User: The target is bacterio-opsin activator: MIGGDGKGSMVELEFDISDAGFFLVEASEAEECDLRLEEIMQRSDGTVVEYLSVSGADPDRVARLAGEADDIEDVRLVYADDESALFEFVSTSAIATTLANDRTHVSDIEATAGDGRLVVEVPPHVDATAVVDSFLTSYPDAELLAKRTLDRKSPLITPAQGREAALHGLTDRQLQSLRTAYAMGYFERPRETTAAEVADELGVTDSTFGQHLRVAERKVFDELFEPDRR

The starting nanobody, numbered sequentially along its chain, is: EVQLAESGGGLVEPGGSLRLSCAASGRTFSSYFMGWGRQAPGKQRELVATIGYSGDADYVDSVKGRFTISRDNAKNTVYLQMNSLKPEDTAVYYCNAFTLKRGGREYLSWGQGTQVTVSS

Predicted structure:
């Protein structure tokens, strides 16, 4: 083992992104509300799909702001109740996708009334200084607030790497079915939607939705429980 | 996909009122902006009113103050209350569903239309 600390410690990086020009920050300021990035994925065509939760704002206002933003191609409301809304945005640039190429995990992106924060966890074998330098080169108006060594032992893989591995074998339709079902509360207890409602949202029959979901679930469970198959 | 069915049209005298209804099949209604358009004989279809997920409404100038759009997400229904009707409001009225995108609206569905005729 050459020269490293050998500790297996994770490093946490916290950035102030309030002035870095991100939609979620600008929307949080405009509507004096909270936005949090719940999930992000890159499609095979290079577009990025972001799932943002919004609380404290009229979802109609947030959708209109998103429709006017330069880097957002499409806006869809996935779910809303009296207290919050979940949006699906299609965008051409995404902060989490940039950081994922450095084998890091984005643990939090949130904005409150114009105050934006990004938290990234860096595995022990990745150079955290290089991650900071790369990020600030891409987003020069962001600011590093903290760099902390975490006391807990590093997991075998990061949560982002685990999610990527679990989703790798899904077709686009299978992934869409799984994510839409999740977002609509299909897996909640008590259930917040029905299979028919999710199928309608996806534009397929109930039977087709069920088939896609079952296959998606099997592939995810296979990856989680038997990742090294023989 | 989303199917929309309009009702409530008819013949009415100038100054009268009508309430149009649009029933949506399926449960995707709450995920879309909704609207009403109209097309008079020999003219292009024009948007009249739109309404967001939670009720934020927008109107063309010619109907502001006279028309009110509303929606009931529990019933999958959008309404257009038309008051102080004028002969120039005579048209086929169409319900629509759309999402927002860069450059405007992406219309997903239009109904078959309901006739409104304003004449003495």
């Amino acid at each position: 083992m050459i020269g490293g600390d050998g500790k297996g410690s994770m490093v946490e990086l916290e950035f102030d992104i309030s002035d870095a020009g991100f939609f979620l920050v600008e929307a949080s300021e405009a509507e004096e509300c909270d936005l949090r990035l719940e999930e992000i994925m890159q499609r095979s065509d290079g577009t990025v799909v972001e799932y943002l939760s919004v609380s404290g704002a009229d979802p109609d206002r947030v959708a209109r702001l998103a429709g006017e933003a330069d880097d957002i191609e499409d806006v869809r409301l996935v779910y809303a109740d009296d207290e919050s809304a979940l949006f699906e945005f299609v965008s051409t640039s995404a902060i989490a996708t940039t950081l994922a190429n450095d084998r890091t995990h984005v643990s939090d992106i949130e904005a409150t009334a114009g105050d934006g924060r990004l938290v990234v966890e860096v595995p022990p074998h990745v150079d955290a200084t290089a991650v900071v330098d790369s990020f600030l080169t891409s987003y020069p108006d962001a600011e590093l607030l903290a760099k902390r060594t975490l006391d807990r032992k590093s997991p075998l893989i990061t949560p982002a790497q685990g999610r990527e591995a679990a989703l790798h074998g899904l077709t686009d339709r299978q992934l869409q079915s799984l994510r839409t079902a999740y977002a609509m509360g299909y897996f909640e207890r008590p259930r917040e939607t029905t299979a028919a409602e999710v199928a309608d949202e996806l534009g397929v029959t109930d039977s087709t939705f069920g088939q896609h979901l079952r296959v998606a679930e099997r592939k995810v469970f296979d990856e989680l429980f038997e990742p090294d198959r023989r | 996909e989303v199917q929309l069915a309009e009702s409530g049209g008819g013949l009415v005298e100038p100054g009268g009122s009508l309430r149009l209804s649009c029933a949506a099949s399926g449960r995707t209604f709450s995920s879309y902006f909704m609207g009403w358009g109209r097309q008079a004989p020999g003219k292009q279809r024009e948007l009249v009113a739109t309404i967001g997920y939670s009720g934020d409404a927008d109107y063309v100038d010619s109907v502001k103050g006279r028309f009110t759009i509303s929606r009931d997400n529990a019933k999958n229904t959008v309404y257009l209350q038309m008051n102080s009707l004028k002969p120039e409001d005579t048209a086929v009225y169409y319900c629509n569903a759309f999402t927002l995108k860069r450059g405007g609206r992406e219309y997903l569905s239009w109904g078959q239309g309901t006739q409104v005729t304003v004449s003495s």

Model: All structures and binding changes here are computed predictions, not lab measurements.

User: Is the F33V design going to bind the target worse?

Model: Yes, it is predicted to bind far worse. In the binder's CDR1, F33 rests against the target's helical residues A63 and R64. Valine may be too short to reach them, though the design has no reliable pose to confirm this.

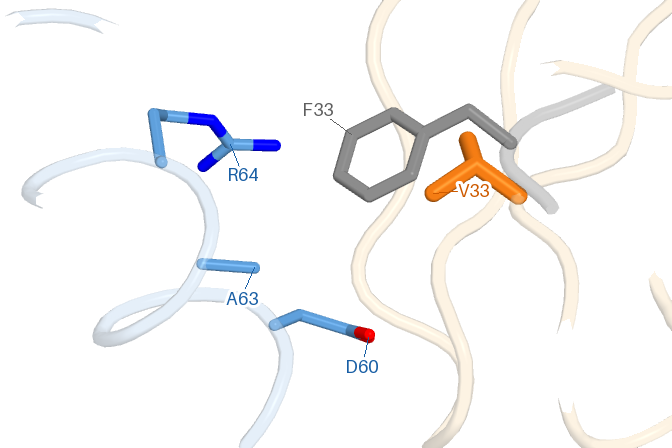
F33V beside target D60, A63 and R64, with the old side chain gray, the new one orange and target residues blue. Here and below, any dashes link polar atoms that lie close in one sampled model; the text follows the consensus of the predictions, so the two can differ.

User: Does T28I+F33L make the association less stable?

Model: Yes, the modelled association is far less stable than at the start. Binder T28 originally touches target E201, and F33 covers the helix. The new design cannot be placed confidently, and neither edit can be blamed alone.

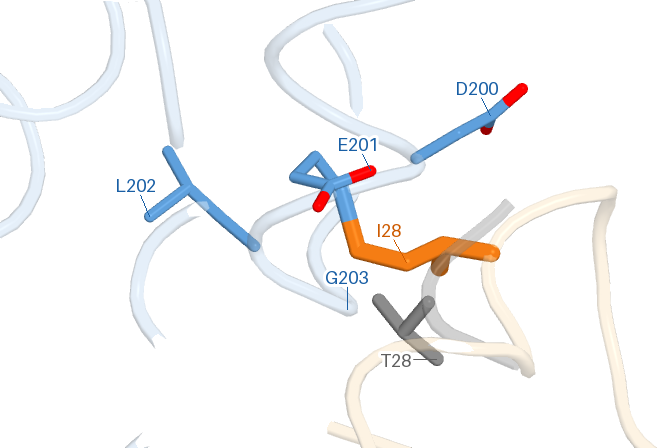
T28I near target D200, E201, L202 and G203.

User: Tell me plainly whether Y53W helps or harms binding.

Model: It harms predicted binding greatly. Y53 in CDR2 nestles among target P59, D60, A63, L77 and F87. Tryptophan may be too bulky for that niche, but its contacts are uncertain.

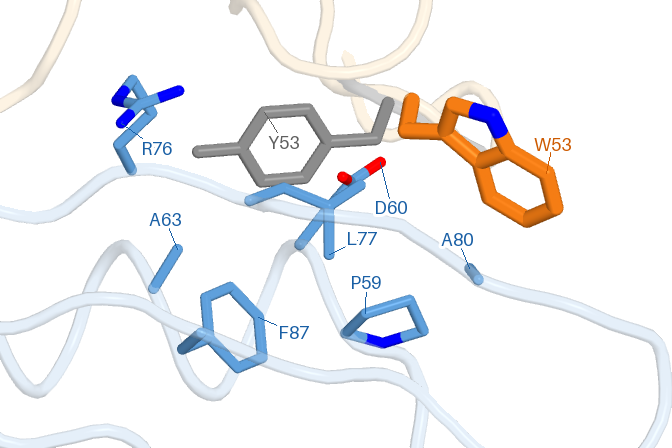
Y53W among target P59, D60, A63, L77 and F87.

User: With G104S+R105N, is binding tightened or loosened?

Model: Loosened, going by the prediction. Neither CDR3 position holds a steady target contact before or after. Elsewhere, binder Y53 loses target P59, and binder R102 loses its backbone hydrogen bond with target E73, although a like-charge pairing of binder E106 with target D74 also disappears. The edits may act indirectly by reshaping the loop.

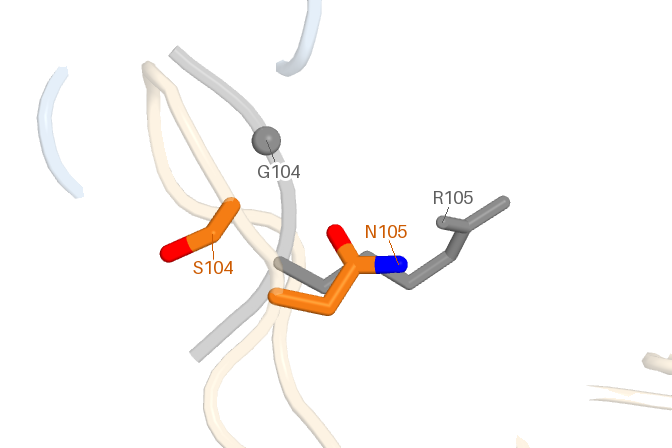
G104S+R105N, with the old binder laid onto the new pose and no target residue close enough to draw.

User: Is binding diminished in the Y53R+L100Q design?

Model: Yes, predicted binding is greatly diminished, and the start remains the running best. L100 in CDR3 lies against target A63 and R64 and pairs its backbone with V75. No dependable pose emerges. Making two packing side chains more polar plausibly costs hydrophobic contact, but their effects cannot be separated.

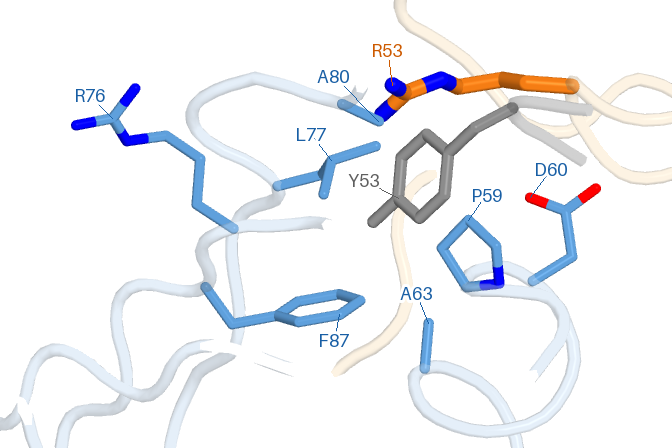
Y53R among target P59, D60, A63, L77 and F87.

User: Is Y53S+R102K going to bind worse?

Model: Yes, far worse in the prediction. R102 in CDR3 contacts target D70 and holds E73 through a salt bridge and a backbone hydrogen bond. Lysine keeps the charge but offers fewer hydrogen bonds, while serine removes the ring at binder position 53. Either could matter, and there is no trustworthy pose to consult.

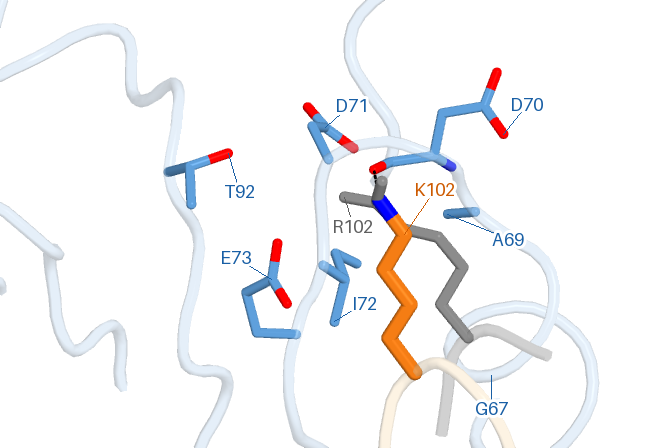
R102K near target D70, D71, I72 and E73.

User: Does T28Y+S31T make the association less stable?

Model: No, it is predicted to become far more stable, and this design becomes the running best. In CDR1, Y28 gives up the contact T28 has with target E201. Binder S31 hydrogen-bonds to the backbone of target L77, whereas T31 packs against that strand residue, and binder R102 gains packing with target E73. Threonine's extra methyl may suit the leucine, though this pair alone cannot assign credit.

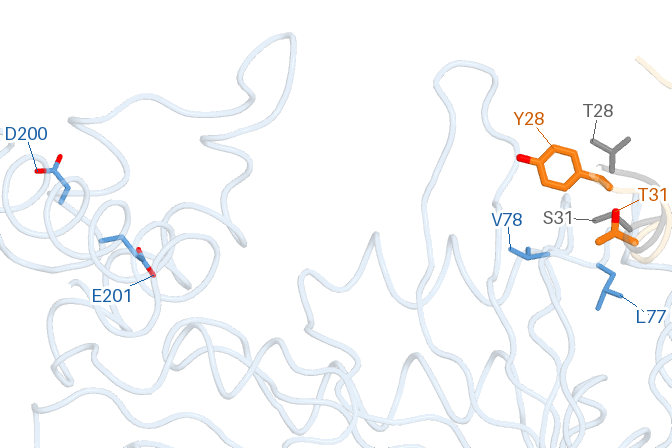
T28Y+S31T with target L77, V78, D200 and E201.

User: Plainly, does adding S54F help or harm?

Model: It harms modelled binding badly. S54 in CDR2 hydrogen-bonds to target D58 and D60. Phenylalanine keeps the backbone bond to D60 but trades the side-chain bonds for packing on target P59, D60 and A80, while binder Y53 and L100 lose some packing. A small hydroxyl seems better suited to this acidic spot.

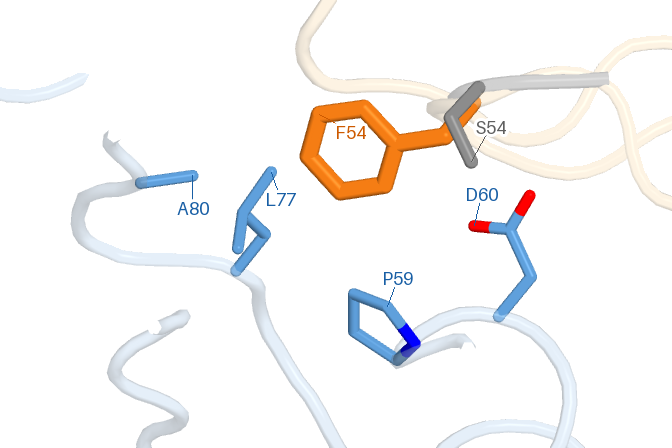
S54F near target P59, D60, L77 and A80, with the old binder laid onto the new pose.

User: With L100F, is binding tightened or loosened?

Model: Loosened, by the look of the prediction. The binder's F100 keeps leucine's contacts with target A63, R64 and V75 and adds G67. However, binder K101 and R102 lose their packing on target D74 and D70, respectively, so the larger ring may displace its CDR3 neighbours.

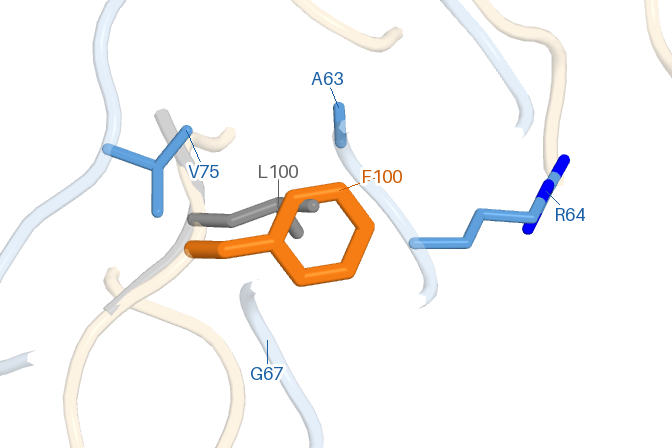
L100F against target A63, R64, G67 and V75.

User: Is binding diminished with S54F+G103K?

Model: Yes, expected binding falls far below the running best, with no reliable pose. Binder S54 loses the hydroxyl that bonds to target D58 and D60, while G103 in CDR3 only grazes target G67 beforehand. S54F is already damaging alone, so the lysine's part is unknown.

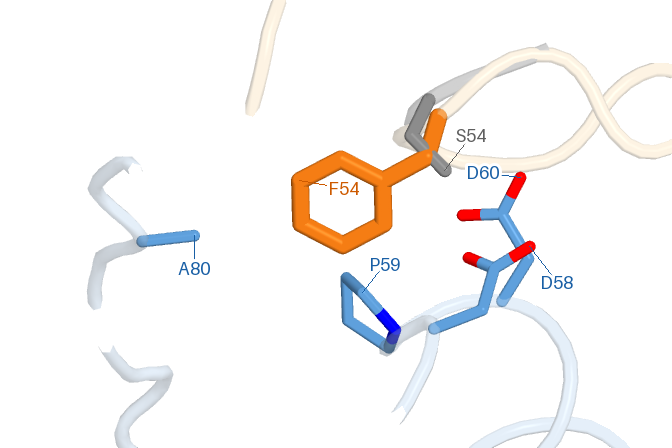
S54F near target D58, P59, D60 and A80, with the variant laid onto the earlier design's pose.

User: Is the T99G design going to bind worse?

Model: Yes, it is predicted to bind worse. T99 in CDR3 just brushes target V75, and glycine makes no lasting contact. The contacts explain little here, though glycine might make the loop too flexible.

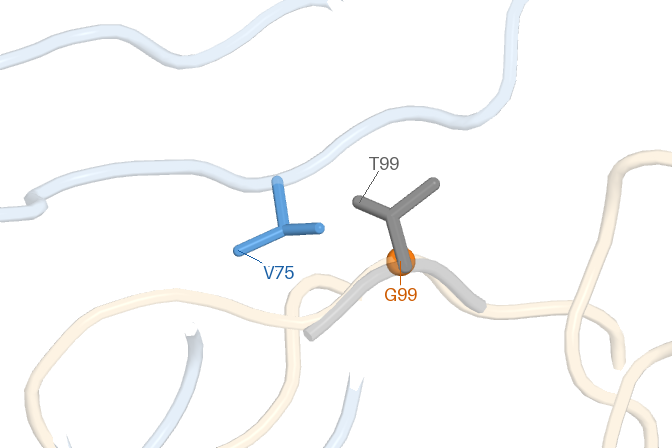
T99G near target V75, with the old binder laid onto the new pose.

User: Does D56I make the association less stable?

Model: No, the computed association becomes more stable, and D56I joins T28Y+S31T in the running best. D56 in CDR2 touches target D60 and forms a salt bridge with R64. Isoleucine loses that bridge but keeps the backbone hydrogen bonds to both and packs against target D60, R61 and R64, while binder G55 loses its bond to D60. Covering the arginines' hydrocarbon stems and removing a negative charge near D60 may outweigh those losses.

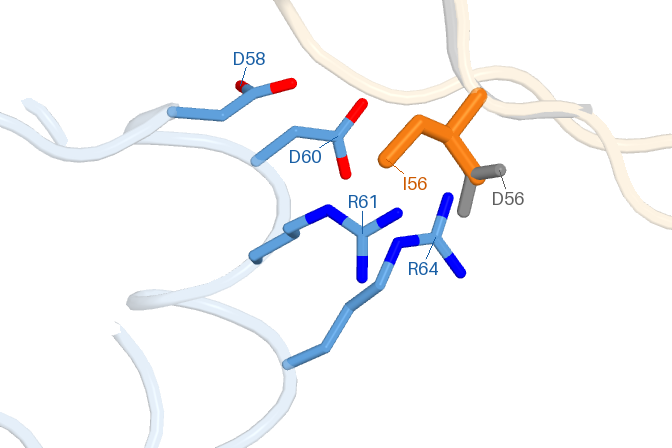
D56I near target D58, D60, R61 and R64, with the old binder laid onto the new pose.

User: Tell me whether T31L+F33Y helps or harms.

Model: It harms predicted binding. Binder L31 reaches beyond target L77 to V78 and Y79. Binder Y33 swaps packing on target A63 and R64 for hydrogen bonds with D60 and R64. The new contacts may not repay the lost packing, but neither edit is isolated.

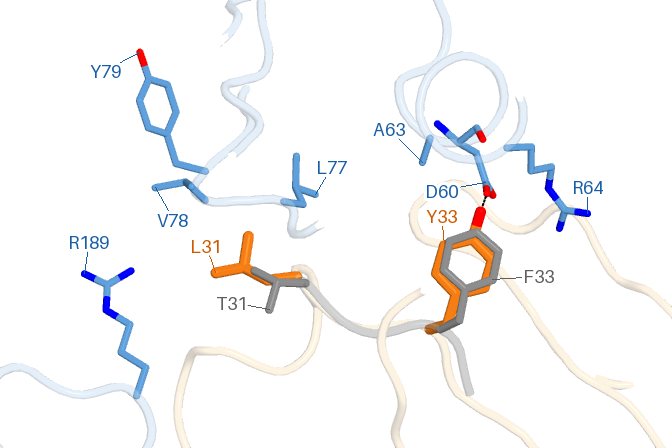
T31L+F33Y with target D60, A63, R64, L77, V78 and Y79.

User: With S54R+G103E, is binding tightened or loosened?

Model: Greatly loosened, according to the prediction. Binder R54 reaches target P59 and the backbone of D81 but lacks serine's side-chain bonds to target D58 and D60. Binder E103 loses glycine's faint touch on target G67, and binder I56 stops packing on target R64. This fits a need for serine at 54, though G103E may contribute.

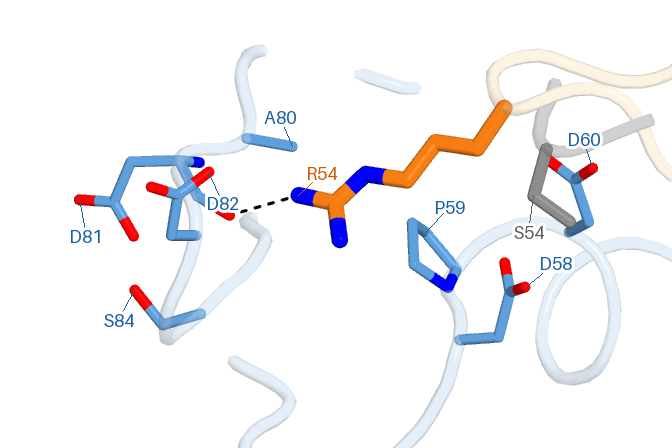
S54R near target D58, P59, D60 and D81.

User: Is binding diminished in the T99V design?

Model: No, predicted binding is about the same, so the running best keeps T99. Valine skims target V75 as threonine does, and also R76. Given the result with glycine, a branched side chain may matter more here than a hydroxyl.

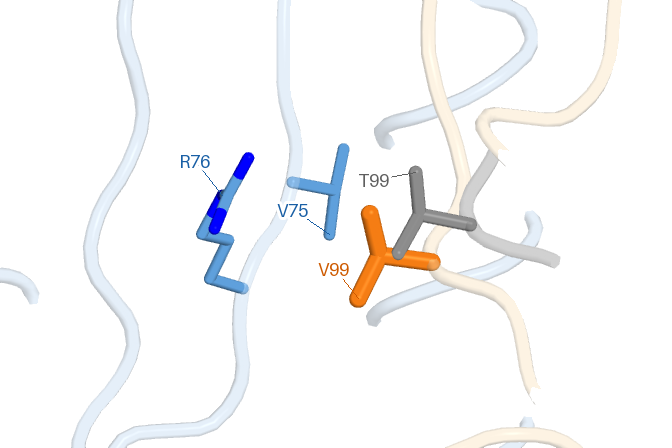
T99V beside target V75 and R76.

User: Is T31S going to bind worse?

Model: Yes, it is predicted to bind far worse. Restoring the binder's serine exchanges packing on target L77 for the original hydrogen bond to its backbone. Binder G55 regains its bond to target D60, but binder I56 loses packing on target R64. Since Y28 stays in place, this supports T31 as an important part of the earlier gain.

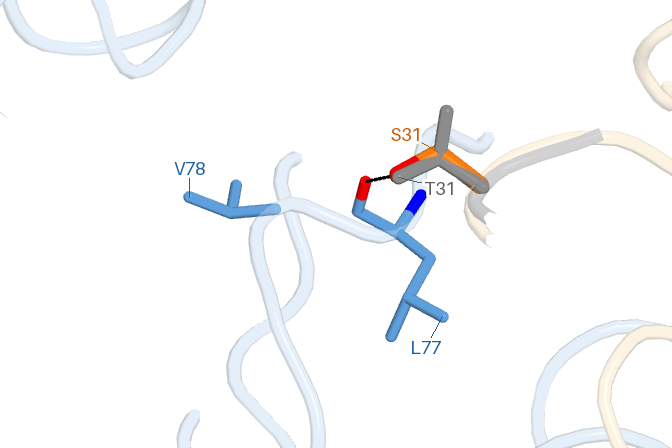
T31S beside target L77 and V78, with the old binder laid onto the new pose.

User: Which design is best overall, and what does this target want from a binder?

Model: The best is T28Y+S31T+D56I, with a confidently modelled interface and far better predicted binding than the start: EVQLAESGGGLVEPGGSLRLSCAASGRYFSTYFMGWGRQAPGKQRELVATIGYSGIADYVDSVKGRFTISRDNAKNTVYLQMNSLKPEDTAVYYCNAFTLKRGGREYLSWGQGTQVTVSS

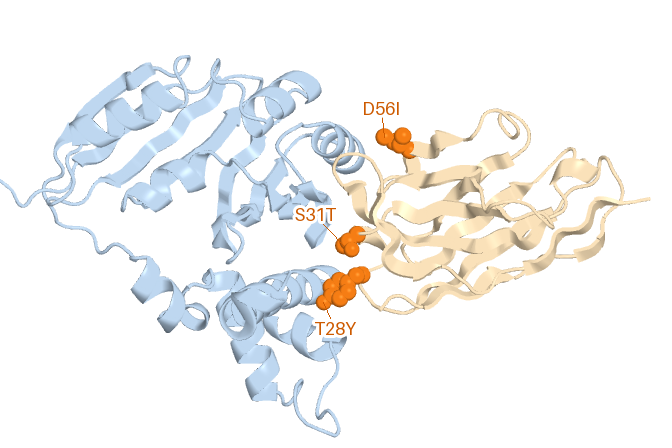
The whole final complex, with the target pale blue, the binder pale orange and the T28Y+S31T+D56I side chains as orange spheres.

The predictions favor closely fitted packing on the target helix around D60, A63 and R64 and on the strand residues V75 and L77. On the binder, that means threonine at 31, phenylalanine at 33, tyrosine at 53, isoleucine at 56 and leucine at 100. Position 99 accepts threonine or valine, and Y28 has no demonstrated role of its own.

They also favor the small hydroxyl of binder S54 facing target D58 and D60. The best design has salt bridges from binder R102 to target E73 and from the binder's own D58 to target R64, though neither is tested alone.

They disfavor bulky residues at 54, larger side chains at 53 or 100, valine at 33, serine at 31, glycine at 99 and the G104S+R105N pair. Extra contacts appear to help only when the surrounding packing survives.